# A helical minibinder against a bacterial alpha/beta fold hydrolase

The surface covered in this bacterial alpha/beta fold hydrolase sequence is a largely nonpolar patch where a helix lies beside several strands, with loops and lysines at its edges. A 93-residue minibinder meets it mainly through its fourth helix.

Target: LKGVAVYMYYVYVNDINIAVYDLNPSAKKTVLFIHGWPLGHKIFEYQTNILPKLGYRTVSIDLRGFGKSDATSGGYTYSQLADDIYKVVHAIGLKDFTLVGFSMGGAIVLKYMSLFNGYGVSKLVLAAAAA

Starting binder: SMKEVIQELMKEFIEIIKENFELTKEDKEKLKKLEKDSKDSSGLTPNDVVIGMIKIFIKKASKQKIDKEVKMTLQSILIILSILVLDLLDEEN

A model of the two together, with the target as the first chain:
Amino acid sequence: LKGVAVYMYYVYVNDINIAVYDLNPSAKKTVLFIHGWPLGHKIFEYQTNILPKLGYRTVSIDLRGFGKSDATSGGYTYSQLADDIYKVVHAIGLKDFTLVGFSMGGAIVLKYMSLFNGYGVSKLVLAAAAA
Amino acid sequence: SMKEVIQELMKEFIEIIKENFELTKEDKEKLKKLEKDSKDSSGLTPNDVVIGMIKIFIKKASKQKIDKEVKMTLQSILIILSILVLDLLDEEN
Repeated sequence: LKGVAVYMYYVYVNDINIAVYDLNPSAKKTVLFIHGWPLGHKIFEYQTNILPKLGYRTVSIDLRGFGKSDATSGGYTYSQLADDIYKVVHAIGLKDFTLVGFSMGGAIVLKYMSLFNGYGVSKLVLAAAAA
Repeated sequence: SMKEVIQELMKEFIEIIKENFELTKEDKEKLKKLEKDSKDSSGLTPNDVVIGMIKIFIKKASKQKIDKEVKMTLQSILIILSILVLDLLDEEN
């Protein structure tokens, strides 16, 4: 659906800026996409071209060290990446959302579920990349 | 509607599989059943179709290399279908 409202913005968490790509932010149903290495939020462009037309809010981020998000000299553990996501979820007020992890993003979202007791997550989708 | 989009995505997935993989007689029979069932949005049928689509994709992709962009398209369709079917099942409660 052409003309869907797109908000790209930064969320400051853990002393870095995380780029957030937020389509159709007034929609009732929300999906949060977490990319894998070595990509960025753009790997979900097929889904973000379709789901907003169906009345979904799609939120994707560039993980620390990728795309437009800040990089750090270290701290690329699954726990740190999951903590970044958790703080973004809090900062933008995401609730009752589907969490989608692709490839390494799947491991990150599993860590999120473990560390934060699935905060805000109503549904989980894991997509492993078979290379 | 959501159901119509689900059916169209299932059809597209099956067509891409047929066009890009070498299929055994067994594969063709499974795809025929999936295609038939993809037109049925009642009960757990959409869920069962997505599971069947995942199984055939894993089986075929493990045995045959295909174009990277085709592989990504198939994976993307499965992700969208998983999201939509989970929501469809939730609405039936």

The target's helix presents Y46, Q47, I50 and L54, and its strands present V31, F33, V100, F102 and A127. Target K29, Y56 and K123 meet the end of the binder's helix 4.

All structures and effects on binding here are computational predictions, not measurements. Each round mutates the incumbent, the best binder so far. Mutated positions always belong to the binder and lie in helix 4 unless noted.

## Round 1

With I to M at position 77 and L to I at position 84, predicted binding improves over the starting design. M77 keeps the contact with target Y46. I84 only grazes target L51, L54 and Y56, whereas leucine rested against the last two, and binder M2 gains a contact with L54. These shifts do not clearly explain the gain. Both mutations are carried forward.

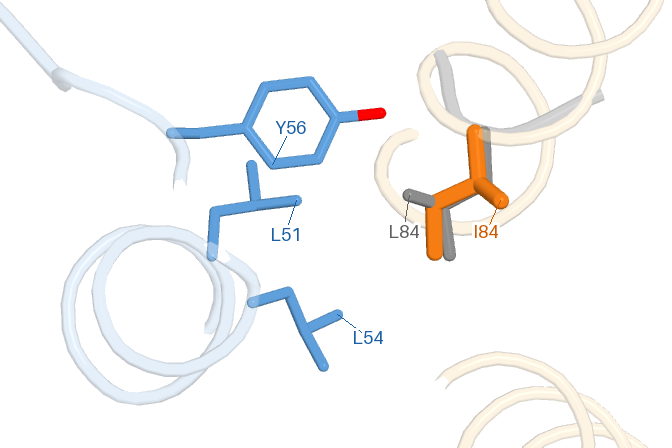
L to I at position 84 beside target L51, L54 and Y56, with the old side chain gray, the new one orange and target residues blue. These views use one predicted model apiece and draw its polar contacts as dashes; the text follows the consensus of the predictions, so the two can differ.

## Round 2

Under Q to N at position 75, D to N at position 87 and E to R at position 91, predicted affinity drops sharply. The binder can no longer be placed reliably. In the incumbent, Q75 touches target F102, while D87 and E91 form salt bridges with target K123 and K29. Neutralizing one acid and reversing the other's charge plausibly suits this lysine-bearing edge poorly.

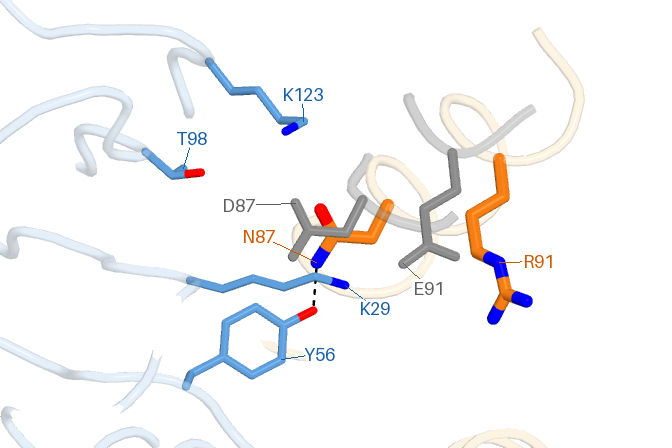
D to N at position 87 and E to R at position 91, with target K29, Y56 and K123.

## Round 3

For Q to W at position 75 and I to F at position 83, the computed call is strongly unfavorable. No dependable complex emerges. I83 normally nestles among target V31, F33, L51, Y56 and V100, where a rigid ring may not fit. Tryptophan beside target F102 could also cause crowding.

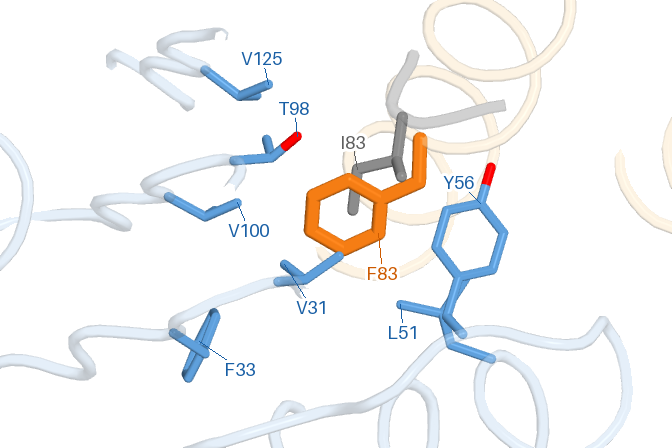
I to F at position 83, with target V31, F33, L51, Y56 and V100.

## Round 4

The variant with I to L at position 79 and L to Y at position 86 has lower predicted affinity than the incumbent. Its placement is uncertain. I79 had rested against target A127 and L86 against target K123, so altered branching or added aromatic bulk could be responsible.

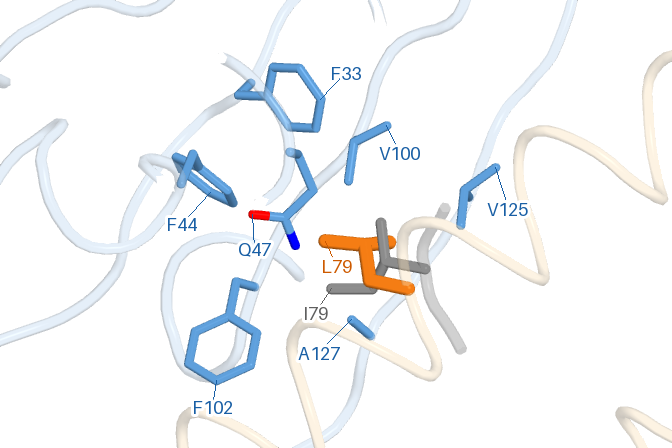
I to L at position 79, with target Q47, F102 and A127.

## Round 5

Together, S to D at position 76 and I to L at position 80 have a favorable predicted effect on binding. D76 keeps serine's contact with target Y46 and adds hydrogen bonding to target Q47, including a backbone interaction. L80 retains target Y46 and I50 but trades Q47 for L51, which binder I84 now also meets more fully. Binder M72 leaves target F102. A polar partner for glutamine beside better nonpolar packing may explain the gain, and this design becomes the incumbent.

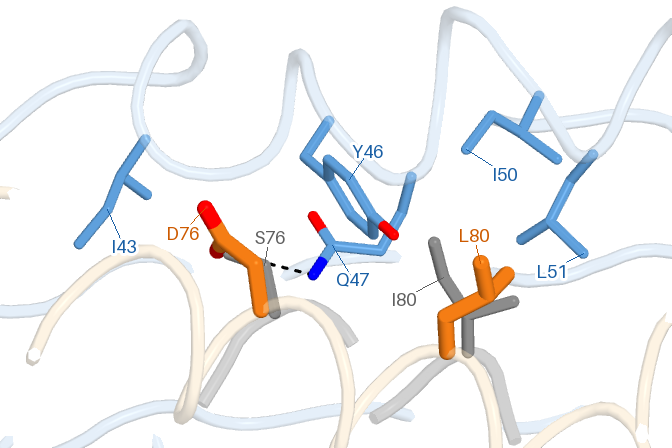
S to D at position 76 and I to L at position 80, with target Y46, Q47, I50 and L51.

## Round 6

With S to M at position 62, in helix 3, and L to F at position 80, modelled binding deteriorates. Position 62 stays clear of the target. F80 extends to target L54, but binder M77 loses target Y46 and binder I84 shifts from target L51 to Y56. The ring may gain its reach by displacing its neighbors.

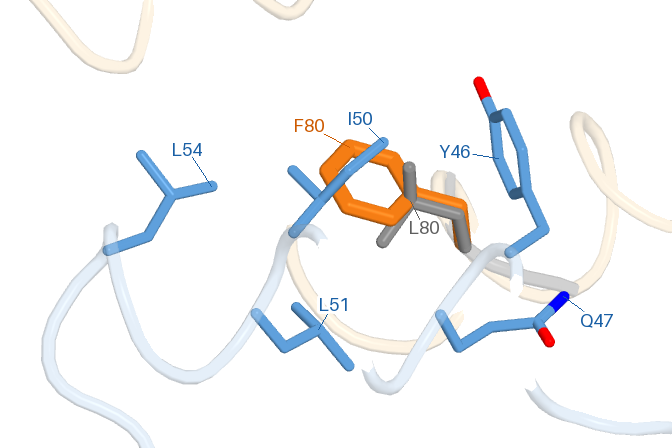
L to F at position 80, with target Y46, I50, L51 and L54.

## Round 7

Under Q to V at position 75 and D to Y at position 76, expected affinity falls steeply. The binding arrangement is unresolved. Q75 only brushes target F102 in the incumbent, whereas D76 hydrogen bonds to target Q47, so replacing that compact acid with a large ring seems the likelier cause.

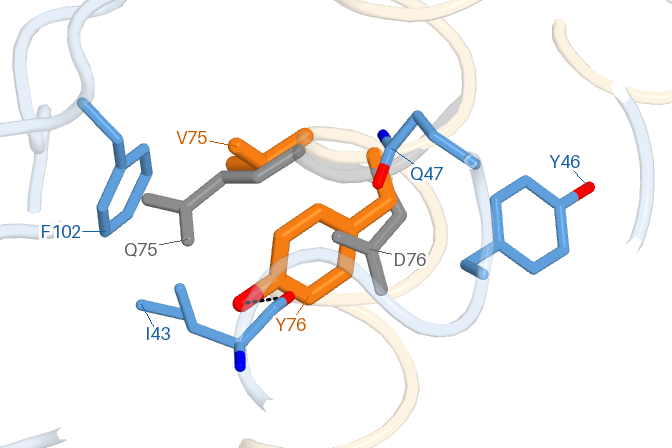
Q to V at position 75 and D to Y at position 76, with target Y46, Q47 and F102.

## Round 8

The computed verdict on L to G at position 9, in helix 1, and Q to R at position 75 is unfavorable. R75 lies more fully against target F102, but glycine loses leucine's light touch on target Y46. Binder M77 and I84 also lose target Y46 and L51, respectively. Glycine may loosen the helical bundle that supports the interface.

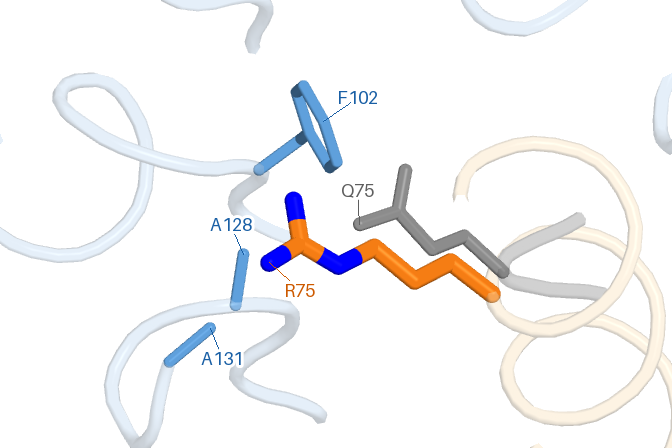
Q to R at position 75, with target F102, A128 and A131.

## Round 9

With K to M at position 71 and D to Q at position 76, predicted affinity is below the incumbent's. Position 71 shifts its faint contact from target A131 to A130. Q76 preserves the interactions with target Y46 and Q47 and adds a hydrogen bond to the backbone of target I43. The contacts do not explain the decline, although both mutations remove a charge.

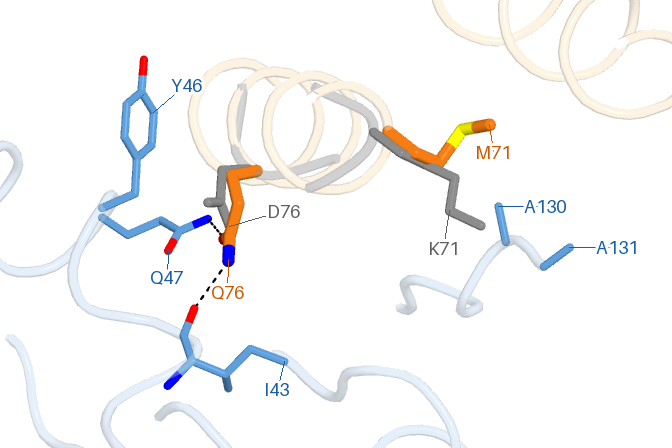
K to M at position 71 and D to Q at position 76, with target I43, Y46, Q47 and A130.

## Round 10

The modelled effect of I to E at position 79 and D to M at position 87 is very unfavorable for binding. No trustworthy structure results. Glutamate brings charge to a largely nonpolar site where I79 met target Q47 and A127. Methionine cannot reproduce D87's salt bridge to target K123 and is a poor hydrogen-bond partner for target Y56.

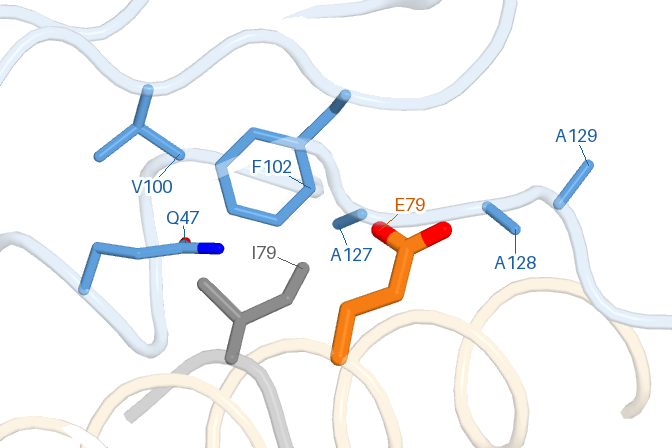
I to E at position 79, with target Q47, V100, F102 and A127.

## Round 11

With K to F at position 71 and L to I at position 80, predicted binding deteriorates markedly. F71 settles against target A130, while I80 exchanges target Y46 for Q47 and keeps I50 and L51. These modest changes hardly account for the loss. Earlier incumbents carried I80, which casts some suspicion on the ring at position 71.

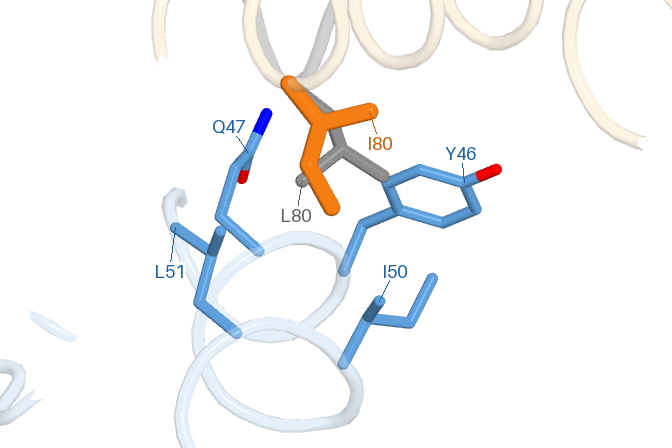
L to I at position 80, with target Y46, Q47, I50 and L51.

## Round 12

Under V to T at position 5, in helix 1, and I to P at position 79, computed affinity goes down. The more polar T5 only skims target L54, which valine contacted well. P79 keeps target A127 but loses Q47. Binder D76 also loses hydrogen bonding to Q47, and binder I84 leaves target L51, consistent with proline distorting helix 4.

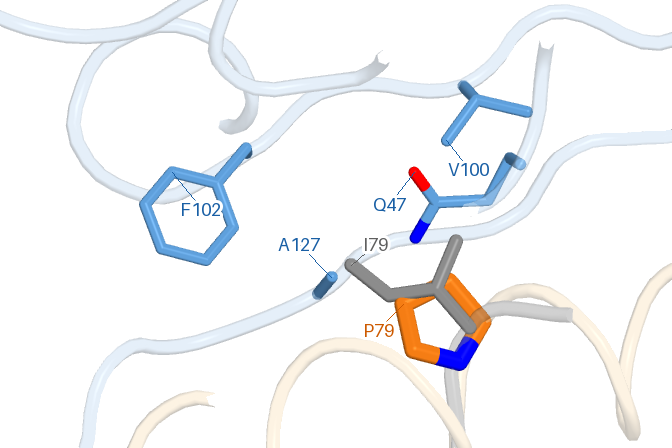
I to P at position 79, with target Q47, F102 and A127.

## Round 13

For D to K at position 76 and D to E at position 87, the prediction is strongly unfavorable. The binder finds no convincing position. Lysine puts a long, positive side chain where aspartate bonded to target Q47. Glutamate preserves charge, but its extra length may misalign the interactions with target Y56 and K123.

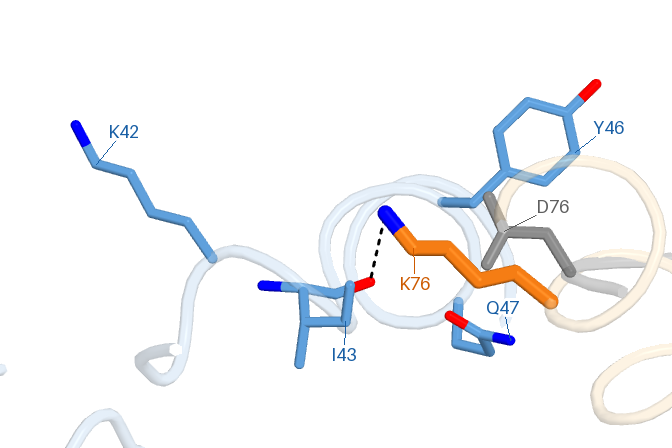
D to K at position 76, with target K42, I43, Y46 and Q47.

## Round 14

The variant with I to L at position 84 and L to M at position 86 roughly matches the incumbent in predicted affinity. L84 meets target L54 and Y56 instead of L51, and binder M2 loses L54. M86 lies against target K123, as leucine did. Both sites appear to accept similar nonpolar side chains, but neither mutation is kept.

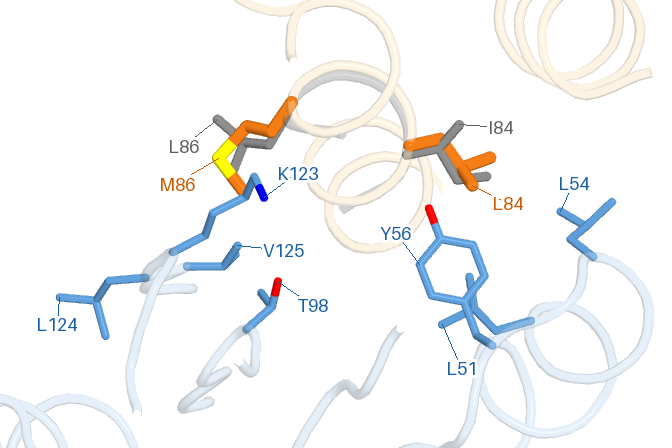
I to L at position 84 and L to M at position 86, with target L51, L54, Y56 and K123.

## Round 15

The predicted effect of S to T at position 62, in helix 3, and L to V at position 80 is about neutral. Position 62 remains off the interface. The shorter V80 touches target Y46 and Q47 but gives up I50 and L51. Binder M72 gains target I43 and F102, perhaps compensating. The incumbent stands.

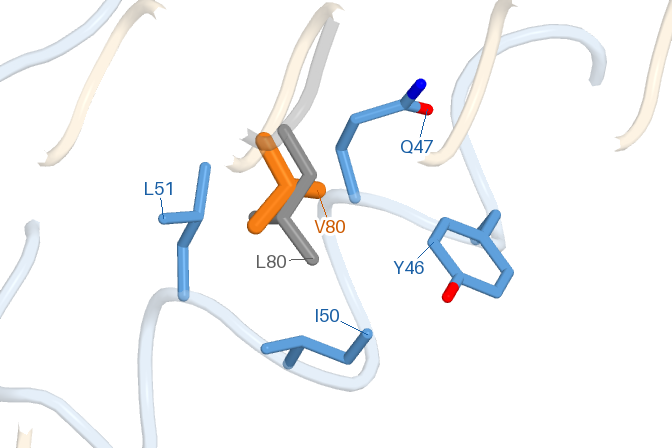
L to V at position 80, with target Y46, Q47, I50 and L51.

## Round 16

With V to D at position 5, in helix 1, D to N at position 87 and E to K at position 91, modelled binding weakens. D5 retains little contact with target L54, and K91 loses glutamate's faint touch on target K29. N87 hydrogen bonds to target T98 instead of Y56 and forms no salt bridge with K123. Lost charge pairing and an acid beside a leucine are both plausible costs.

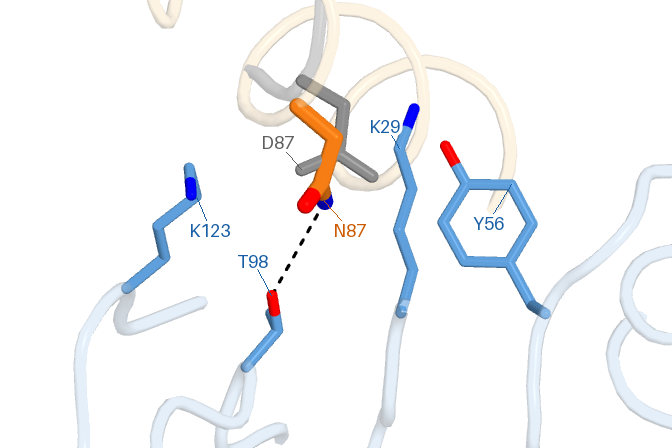
D to N at position 87, with target Y56, T98 and K123.

## Round 17

Under L to F at position 80 and I to L at position 83, predicted affinity plunges. The complex cannot be modelled with confidence. F80 accompanied a smaller loss in round 6, suggesting that leucine adds to the damage, perhaps by fitting the hollow around target V31, F33 and V100 less well than isoleucine.

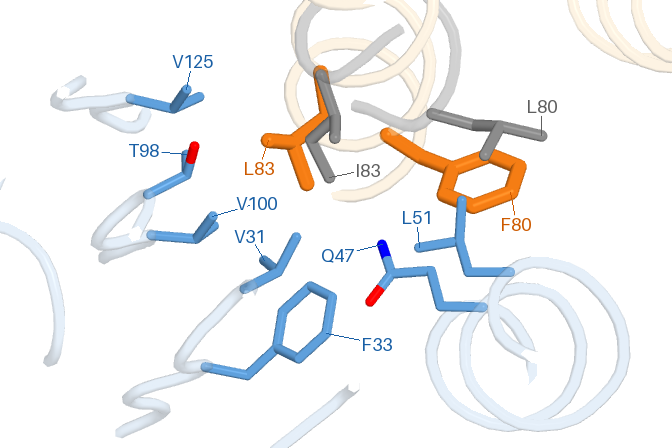
L to F at position 80 and I to L at position 83, with target V31, F33, L51 and V100.

## Round 18

For I to V at position 79, I to M at position 84 and E to S at position 91, the computed call is unfavorable. V79 keeps target Q47 but no longer reaches A127. M84 moves from target L51 to L54, which binder M2 loses, and S91 leaves target K29. Thinner packing against the strands may contribute.

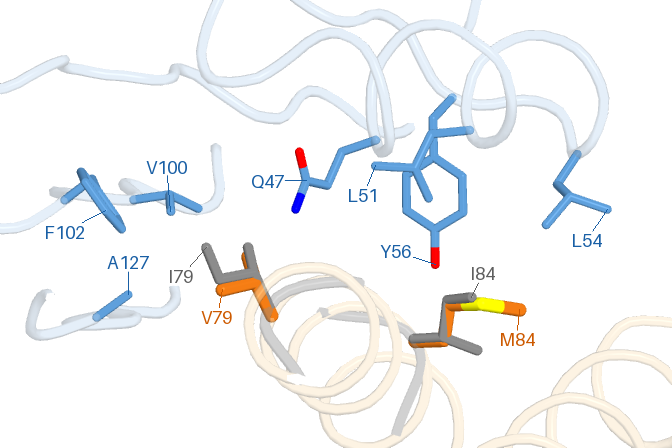
I to V at position 79 and I to M at position 84, with target Q47, L51, L54 and A127.

## Round 19

With M to K at position 72, M to K at position 77 and S to E at position 82, predicted affinity rises far above the incumbent's. M72 had no persistent target contact, whereas K72 lies against target I43 and hydrogen bonds to its backbone. K77 keeps the contact with target Y46 and adds a hydrogen bond to it. E82 meets target V125 more fully than serine did, and binder I79 gains target F102. Long side chains with polar tips seem to suit these rim positions, though no single mutation can be credited. All three are kept.

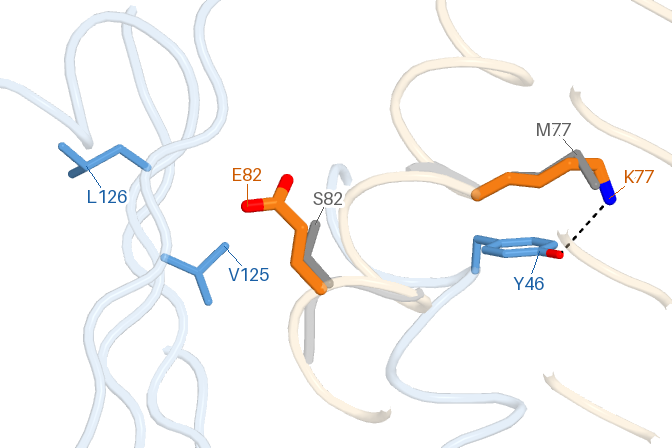
M to K at position 77 and S to E at position 82, with target Y46, V125 and L126.

## The resulting design

The best design is that of round 19, which also carries I84, D76 and L80 from earlier rounds. Its interface is modelled confidently, and its predicted binding is far better than that of the starting binder.

Final binder: SMKEVIQELMKEFIEIIKENFELTKEDKEKLKKLEKDSKDSSGLTPNDVVIGMIKIFIKKASKQKIDKEVKKTLQDKLILLEIIVLDLLDEEN

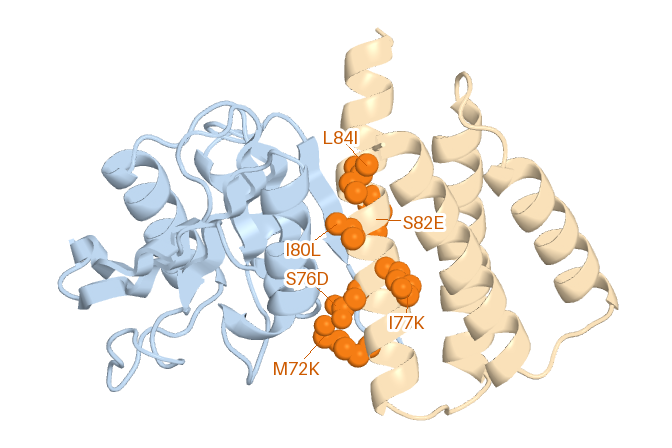
The final complex, with the target pale blue, the binder pale orange and side chains that differ from the start as orange spheres.

## What this target wants

The predictions favor a helix with an aliphatic center. Binder I83 fills the hollow formed by target V31, F33, L51, Y56 and V100, and binder I79 spans target Q47, F102 and A127. Every variant replacing either isoleucine fares worse. Leucine at position 80 covers target Y46, I50 and L51, with valine apparently tolerated. Positions 84 and 86 allow some nonpolar exchange, while binder M2 and V5 cover target L54.

Around that center, the predictions favor polar partners: aspartate at 76 for target Q47, aspartate at 87 for target Y56 and K123, and lysines at 72 and 77 for target I43 and Y46, together with glutamate at 82. Binder D90 also pairs with K123, and binder K71 bonds to the backbone of target A130.

They disfavor aromatic rings along helix 4, charge or proline at 79, replacement of D76 or D87, and polar residues at 5. Because every mutation was tried in combination, these preferences are inferences, and an added contact does not by itself mean better predicted binding.